# Swapping side chains on a minibinder for Dester_0017

The target is the UPF0235 protein Dester_0017 from Desulfurobacterium.

Target sequence: MLQVKKKGEAIEIEVKVQPKASRNKIEKVEEGRLKIKVTVPPEGGKANQKIIELLSKALKVPKRDIDIVKGETSRIKVVRIEGVTLANLQEKLGVKVVKIS

Starting binder: FYEEVRRELKIAIANGTSREGAYEIVYELFYRRNGGRDASEESDRMLDRAYDIADRAYDRAERRRRQ

Backbone model:
């Protein structure tokens, strides 16, 4: 199940990134984290930009409402998203979610 | 392949290579072993596992440096 933290009006999720993967895709949940494949290299913020783009499209949330708040240089990242409910996450990502805080 | 990855990561850590630099090394080893970038799920899993090996190695090295 995707682990979700509520932070005021926003939510936080953990993402595990595979850079230079064969395709750009939001995958399944692994160990409470959303697995995301990106074709871009990890450095220079390129993976971060692609993650935001993929999440924006999937959740129908403006890119400006999605931020990487921890793990900028790590494959495990904390992503803050405004304007989305737990129900929206489940429906749009096709995953089961659990609020952990 | 994974033995080669572990050996190269040991060298990278000893040389002070950054974690992101290690991901580049891992990808280069993977690319050379596969003869390019194929689109199979198996090759993606192989690459992902190699990245996991890098993460574990760097996590361990960071713990030792904080001693």
């Amino acid at each position: 199940m995707l682990q979700v933290k509520k932070k005021g009006e926003a939510i936080e999720i953990e993402v595990k990134v595979q850079p230079k993967a064969s395709r750009n895709k939001i995958e399944k949940v692994e160990e409470g984290r959303l697995k995301i494949k990106v074709t871009v290299p990890p450095e220079g913020g390129k993976a971060n930009q692609k993650i935001i783009e993929l999440l924006s499209k999937a959740l129908k949330v403006p890119k400006r409402d999605i931020d990487i708040v921890k793990g900028e240089t790590s494959r495990i990242k904390v992503v803050r998203i405004e304007g989305v409910t737990l129900a929206n996450l489940q429906e749009k990502l096709g995953v089961k979610v659990v609020k952990i805080s | 392949f994974y033995e080669e990855v572990r050996r190269e990561l040991k060298i990278a850590i000893a040389n002070g290579t950054s974690r992101e630099g290690a991901y580049e090394i891992v990808y280069e080893l993977f690319y050379r072993r596969n003869g390019g970038r194929d689109a199979s799920e198996e090759s993606d899993r192989m690459l992902d596992r190699a990245y996991d090996i890098a993460d574990r190695a760097y996590d361990r090295a960071e713990r030792r440096r904080r001693q």

All structures and effects described here are computed predictions, not measurements, and real binding may differ.

## Around the binder's E24 and D44

What's the verdict on E24Q/A39N/D44P?

Result: Unfavourable, with much weaker predicted binding. The variant has no reliable pose. In the parent sequence, D44 on helix 3 hydrogen-bonds to the target's Q18 and S22 and forms a salt bridge with its K37. Proline lacks the charge and can kink a helix, making it a plausible culprit, though helix 2 and the following loop also change.

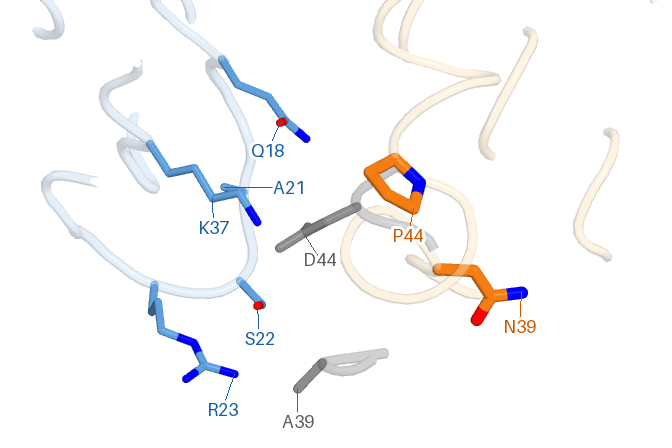
D44P and A39N near the target's Q18, S22, R23 and K37, with old side chains gray, new ones orange and target residues blue. These views use one predicted model apiece and draw its polar contacts as dashes; the text follows the consensus of the predictions, so the two can differ.

Good or bad for binding: E20Q/E24R/Y27R?

Result: Predicted to be very bad. On helix 2, E20 originally rests against the target's E43 and T73, and Y27 against its K20. Arginine at 27 could repel that lysine, but without a credible pose this remains a guess.

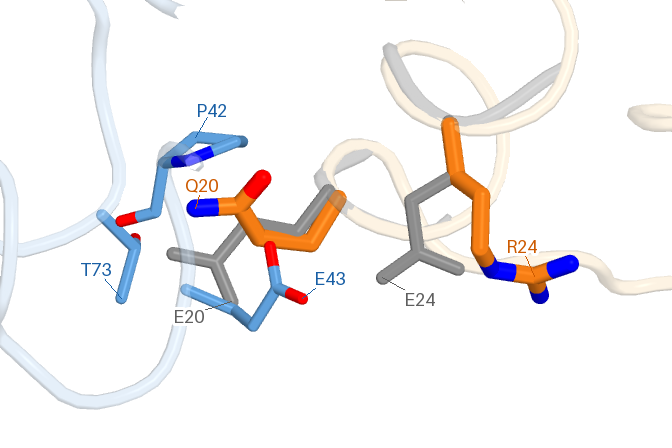
E20Q and E24R, overlaid on the parent's pose, near the target's P42, E43 and T73.

How does E24Y/D44E/D48E alter the way the binder recognises the target?

Result: Predicted recognition worsens sharply. In the parent sequence, D48 on helix 3 pairs with the target's K35 and R75. Both aspartate swaps keep the charge but lengthen the side chain, while tyrosine adds bulk. The placement is too uncertain to reveal which matters.

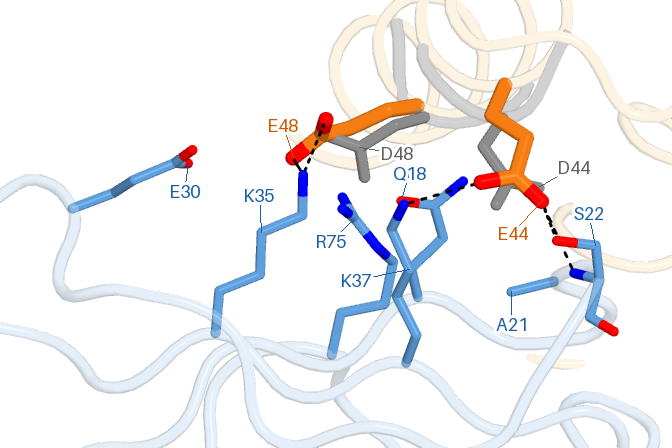
D44E and D48E beside the target's Q18, S22, K35, K37 and R75.

Would E20L/D44P help or hurt the interaction with the target?

Result: Hurt, badly, according to the prediction. No dependable pose emerges. Leucine makes position 20 hydrophobic, and proline again removes D44's hydrogen-bonding acid group, though neither swap is isolated.

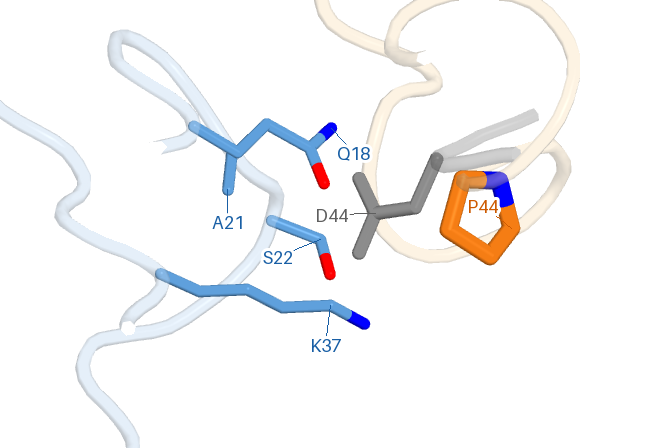
D44P, overlaid on the parent's pose, near the target's Q18, S22 and K37.

## Helix 3 and the target's basic residues

What's the likely effect of R37Q/D48N/D55Q?

Result: Likely a large loss in binding, with no clear pose. The binder's loop residue R37 originally hydrogen-bonds to the backbone of the target's K20. D48 and D55 both pair with the target's R75, so replacing them with neutral amides probably sacrifices useful attraction.

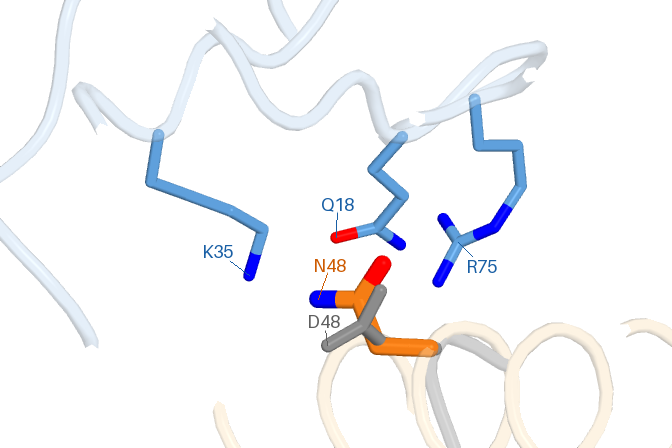
D48N, overlaid on the parent's pose, near the target's Q18, K35 and R75.

What's the verdict on D44P/L47N?

Result: Unfavourable, with far weaker binding expected. L47 on helix 3 only grazes the target's Q18, P19 and K20, so losing D44 looks the likelier problem. The unresolved pose cannot confirm that.

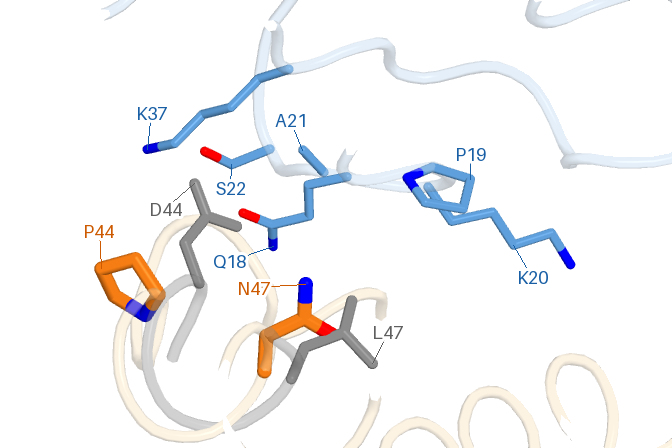
D44P and L47N, overlaid on the parent's pose, near the target's Q18, K20, S22 and K37.

Good or bad for binding: E20M/E24I/Y51L?

Result: Bad, in the prediction. Y51 on helix 3 normally lies against the target's Q18, P19 and R75 and hydrogen-bonds to the P19 backbone. Leucine has neither the ring nor the hydroxyl. That may matter, but helix 2 also loses acids, and the pose is unreliable.

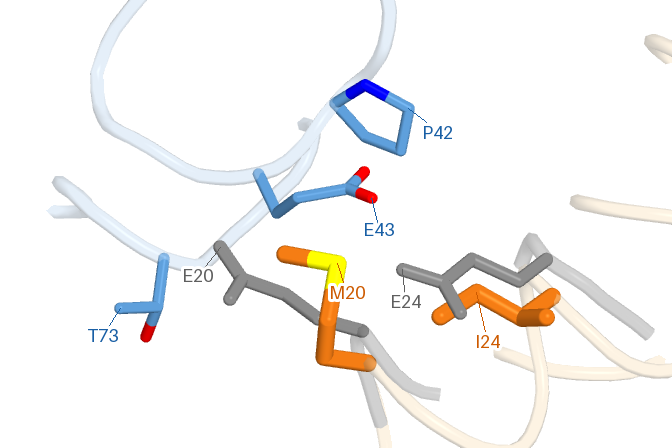
E20M and E24I near the target's P42, E43 and T73.

How does E41A/L47R/D48N alter the way the binder recognises the target?

Result: Predicted recognition becomes much worse, with no trustworthy placement. In the parent sequence, E41 pairs with the target's R23 and K37. Every swap here makes helix 3 more positive, probably a poor match for this basic surface.

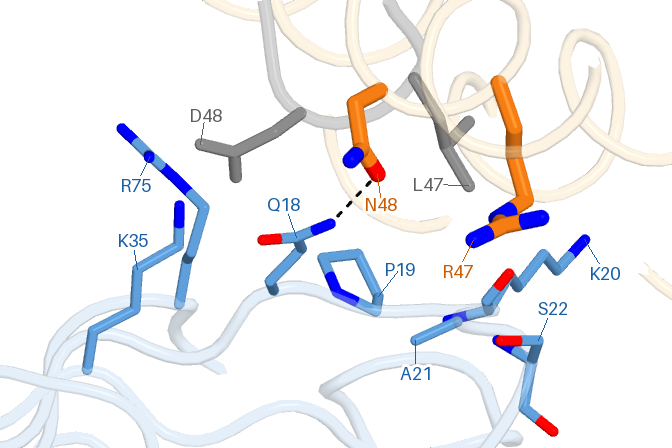
L47R and D48N near the target's Q18, K20, K35 and R75.

## The loop between helices 2 and 3

Would R37K/A39R/E41I help or hurt the interaction with the target?

Result: Hurt, as modelled. The new R39 hydrogen-bonds to the target's A21 backbone and leans on its S22, replacing a backbone bond to its R23. However, the binder's K37 and I41 find no lasting partners, and losing their predecessors' polar contacts seems to outweigh the gain. The starting design remains the parent sequence.

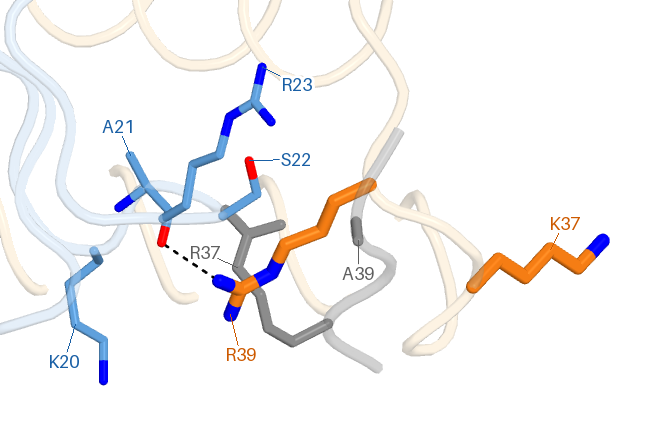
R37K and A39R beside the target's K20, A21, S22 and R23.

What's the likely effect of E24T/A39P/D48E?

Result: Likely a gain in binding. E24 sat close to the target's E43, acid against acid, whereas T24 hydrogen-bonds to it. P39 gives up the backbone bond to the target's R23 and rests on its A21. E48 keeps the salt bridge to the target's K35 but loses its Q18 and R75 contacts. Relief of repulsion is a reasonable explanation, though no swap is isolated. All three enter the parent sequence.

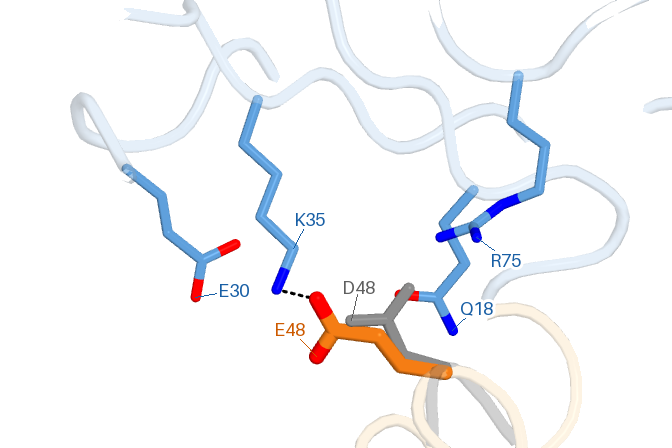
D48E among the target's Q18, E30, K35 and R75.

What's the verdict on F30L/D38P/S43T?

Result: Favourable, with much stronger predicted binding. None of the new side chains, in helix 2, the loop and helix 3 respectively, holds a contact with the target, and D38's salt bridge to its K20 disappears. Yet the binder's Y27 now lies against the target's P41 and P42, and Y31 hydrogen-bonds to the K20 backbone. The swaps may reseat helix 2 indirectly, and all are carried forward.

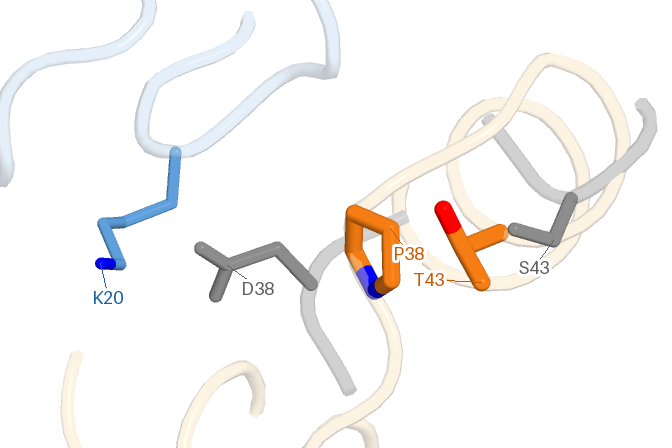
D38P and S43T, with the target's K20.

## Away from the contact surface

Good or bad for binding: L9A/I53V?

Result: Predicted to be bad. Neither position, on helices 1 and 3, steadily touches the target. Smaller side chains may loosen the binder's own packing, which would fit Y27 losing the target's P41 and Y31 no longer resting on its K20.

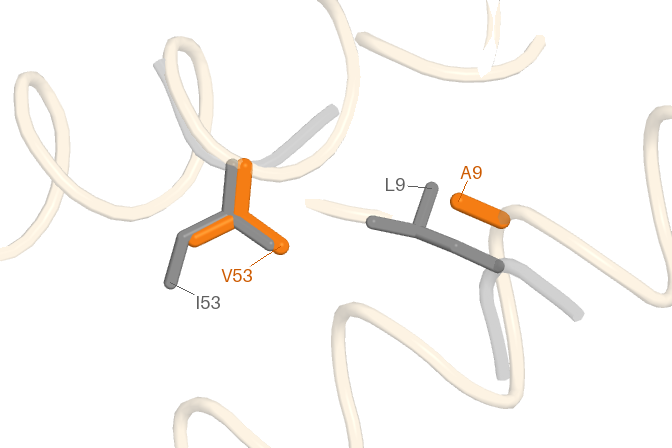
L9A and I53V, with no target residue near enough to draw.

How does L9A/T17I/I53V alter the way the binder recognises the target?

Result: Predicted recognition worsens. The additional swap, in the loop before helix 2, makes no lasting target contact and does not rescue the pair. Y27 leaves the target's P41 and P42, and Y31 loses its backbone bond, again suggesting an indirect effect.

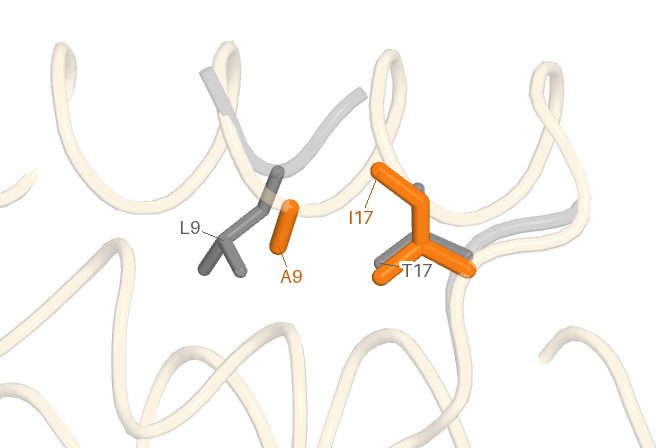
L9A and T17I, with no target residue close enough to show.

## The contact faces of helices 2 and 3

Would E20Q/D44E help or hurt the interaction with the target?

Result: Hurt, and the predicted loss is large. Locally little looks amiss: Q20 gains a hydrogen bond to the target's P42 backbone, and E44 keeps aspartate's polar contacts, though it stops packing on the target's K37. But Y27 loses the target's prolines and Y31 its backbone bond. The longer acid may shift the binder, although E20Q could also contribute.

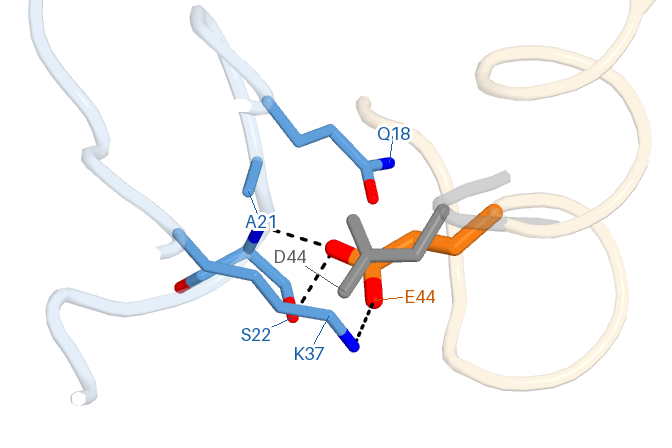
D44E beside the target's Q18, A21, S22 and K37.

What's the likely effect of Y23W/E48T?

Result: Likely a large loss in binding. On helix 2, tryptophan still covers the target's P42 and R75 but loses tyrosine's hydrogen bond to the R75 backbone. E48, which by now pairs with the target's K16, K35 and R75, gives way to a threonine that hydrogen-bonds to Q18 and K35. Neutral bonds probably cannot replace those salt bridges, though either swap may be responsible.

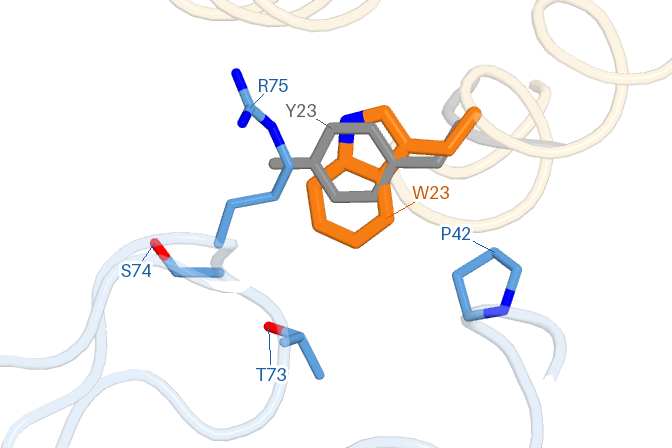
Y23W against the target's P42, T73, S74 and R75.

What's the verdict on E20T/D44Y/D52R?

Result: Unfavourable, with far weaker predicted binding. The binder moves elsewhere, with T20 on the target's E91 and G94, Y44 on its M1 and V98, and R52 unpartnered. D52 on helix 3 had paired with the target's K16 and R75, so reversing its charge while losing D44 plausibly undermines the original site.

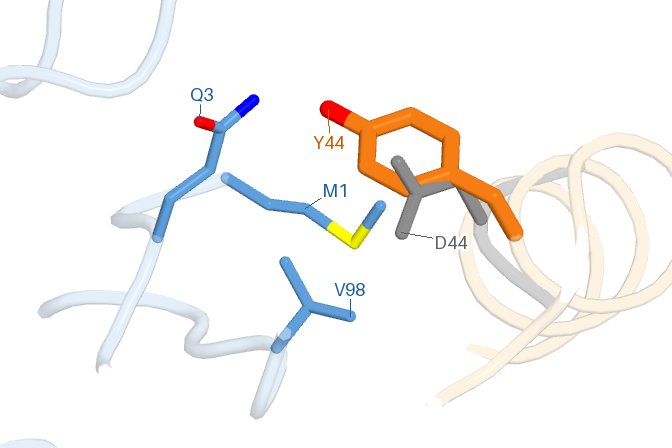
D44Y near the target's M1, Q3 and V98, with the old binder overlaid on the new pose.

Good or bad for binding: A22G/T24R?

Result: Good, in the prediction. On helix 2, G22 has no regular target contact, like the alanine before it. R24 gives up threonine's hydrogen bond and only brushes the target's E43. Opposite charges might help, but the contacts do not explain the gain, and arginine here also appeared in the much weaker E20Q/E24R/Y27R variant. Both swaps are kept.

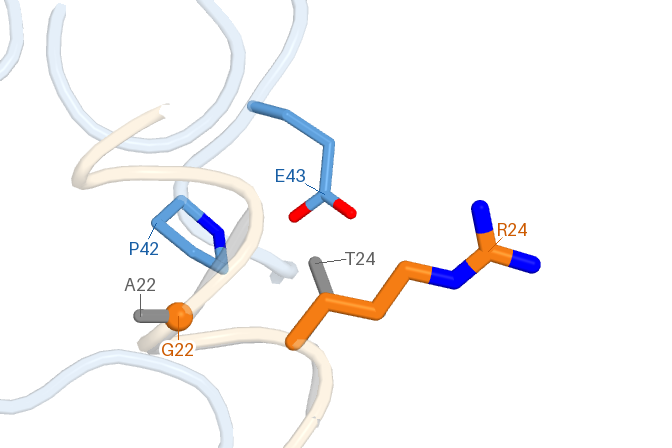
A22G and T24R near the target's P42 and E43.

## What this target wants

The best design combines A22G/E24R/F30L/D38P/A39P/S43T/D48E. It has a confidently modelled interface and is predicted to bind far better than the start.

Final binder: FYEEVRRELKIAIANGTSREGGYRIVYELLYRRNGGRPPSEETDRMLERAYDIADRAYDRAERRRRQ

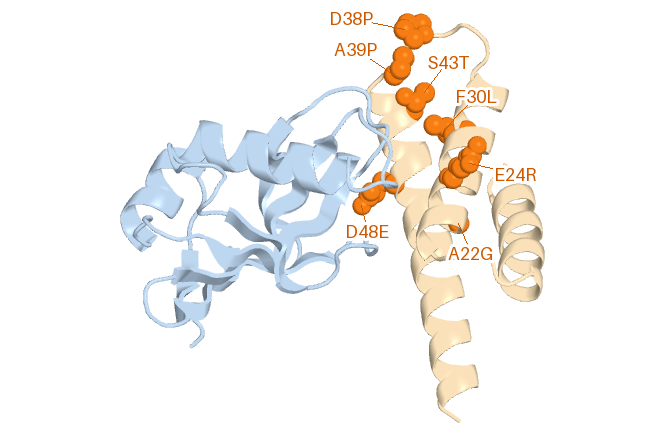
The final complex, with the target pale blue, the binder pale orange and side chains that differ from the start as orange spheres.

Because swaps always came in groups, preferences at single positions are inferences. The predictions favour an acidic face on helix 3: E41 for the target's R23, a short aspartate at 44 for its S22 and K37, and E48, D52 and D55 for its K16, K35 and R75 patch.

They also favour tyrosines at binder positions 23, 27, 31 and 51, which combine packing with hydrogen bonds. Y23 and Y51 lie against the target's R75, Y27 covers its P41 and P42, and Y31 meets its K20. Opposite the target's acidic E43, threonine or arginine at 24 features in improved designs, as do prolines at loop positions 38 and 39.

The predictions argue against proline at 44, neutralising or reversing the helix 3 acids, and shrinking L9 and I53 together. They also give no support for replacing E20 or the contact tyrosines tested.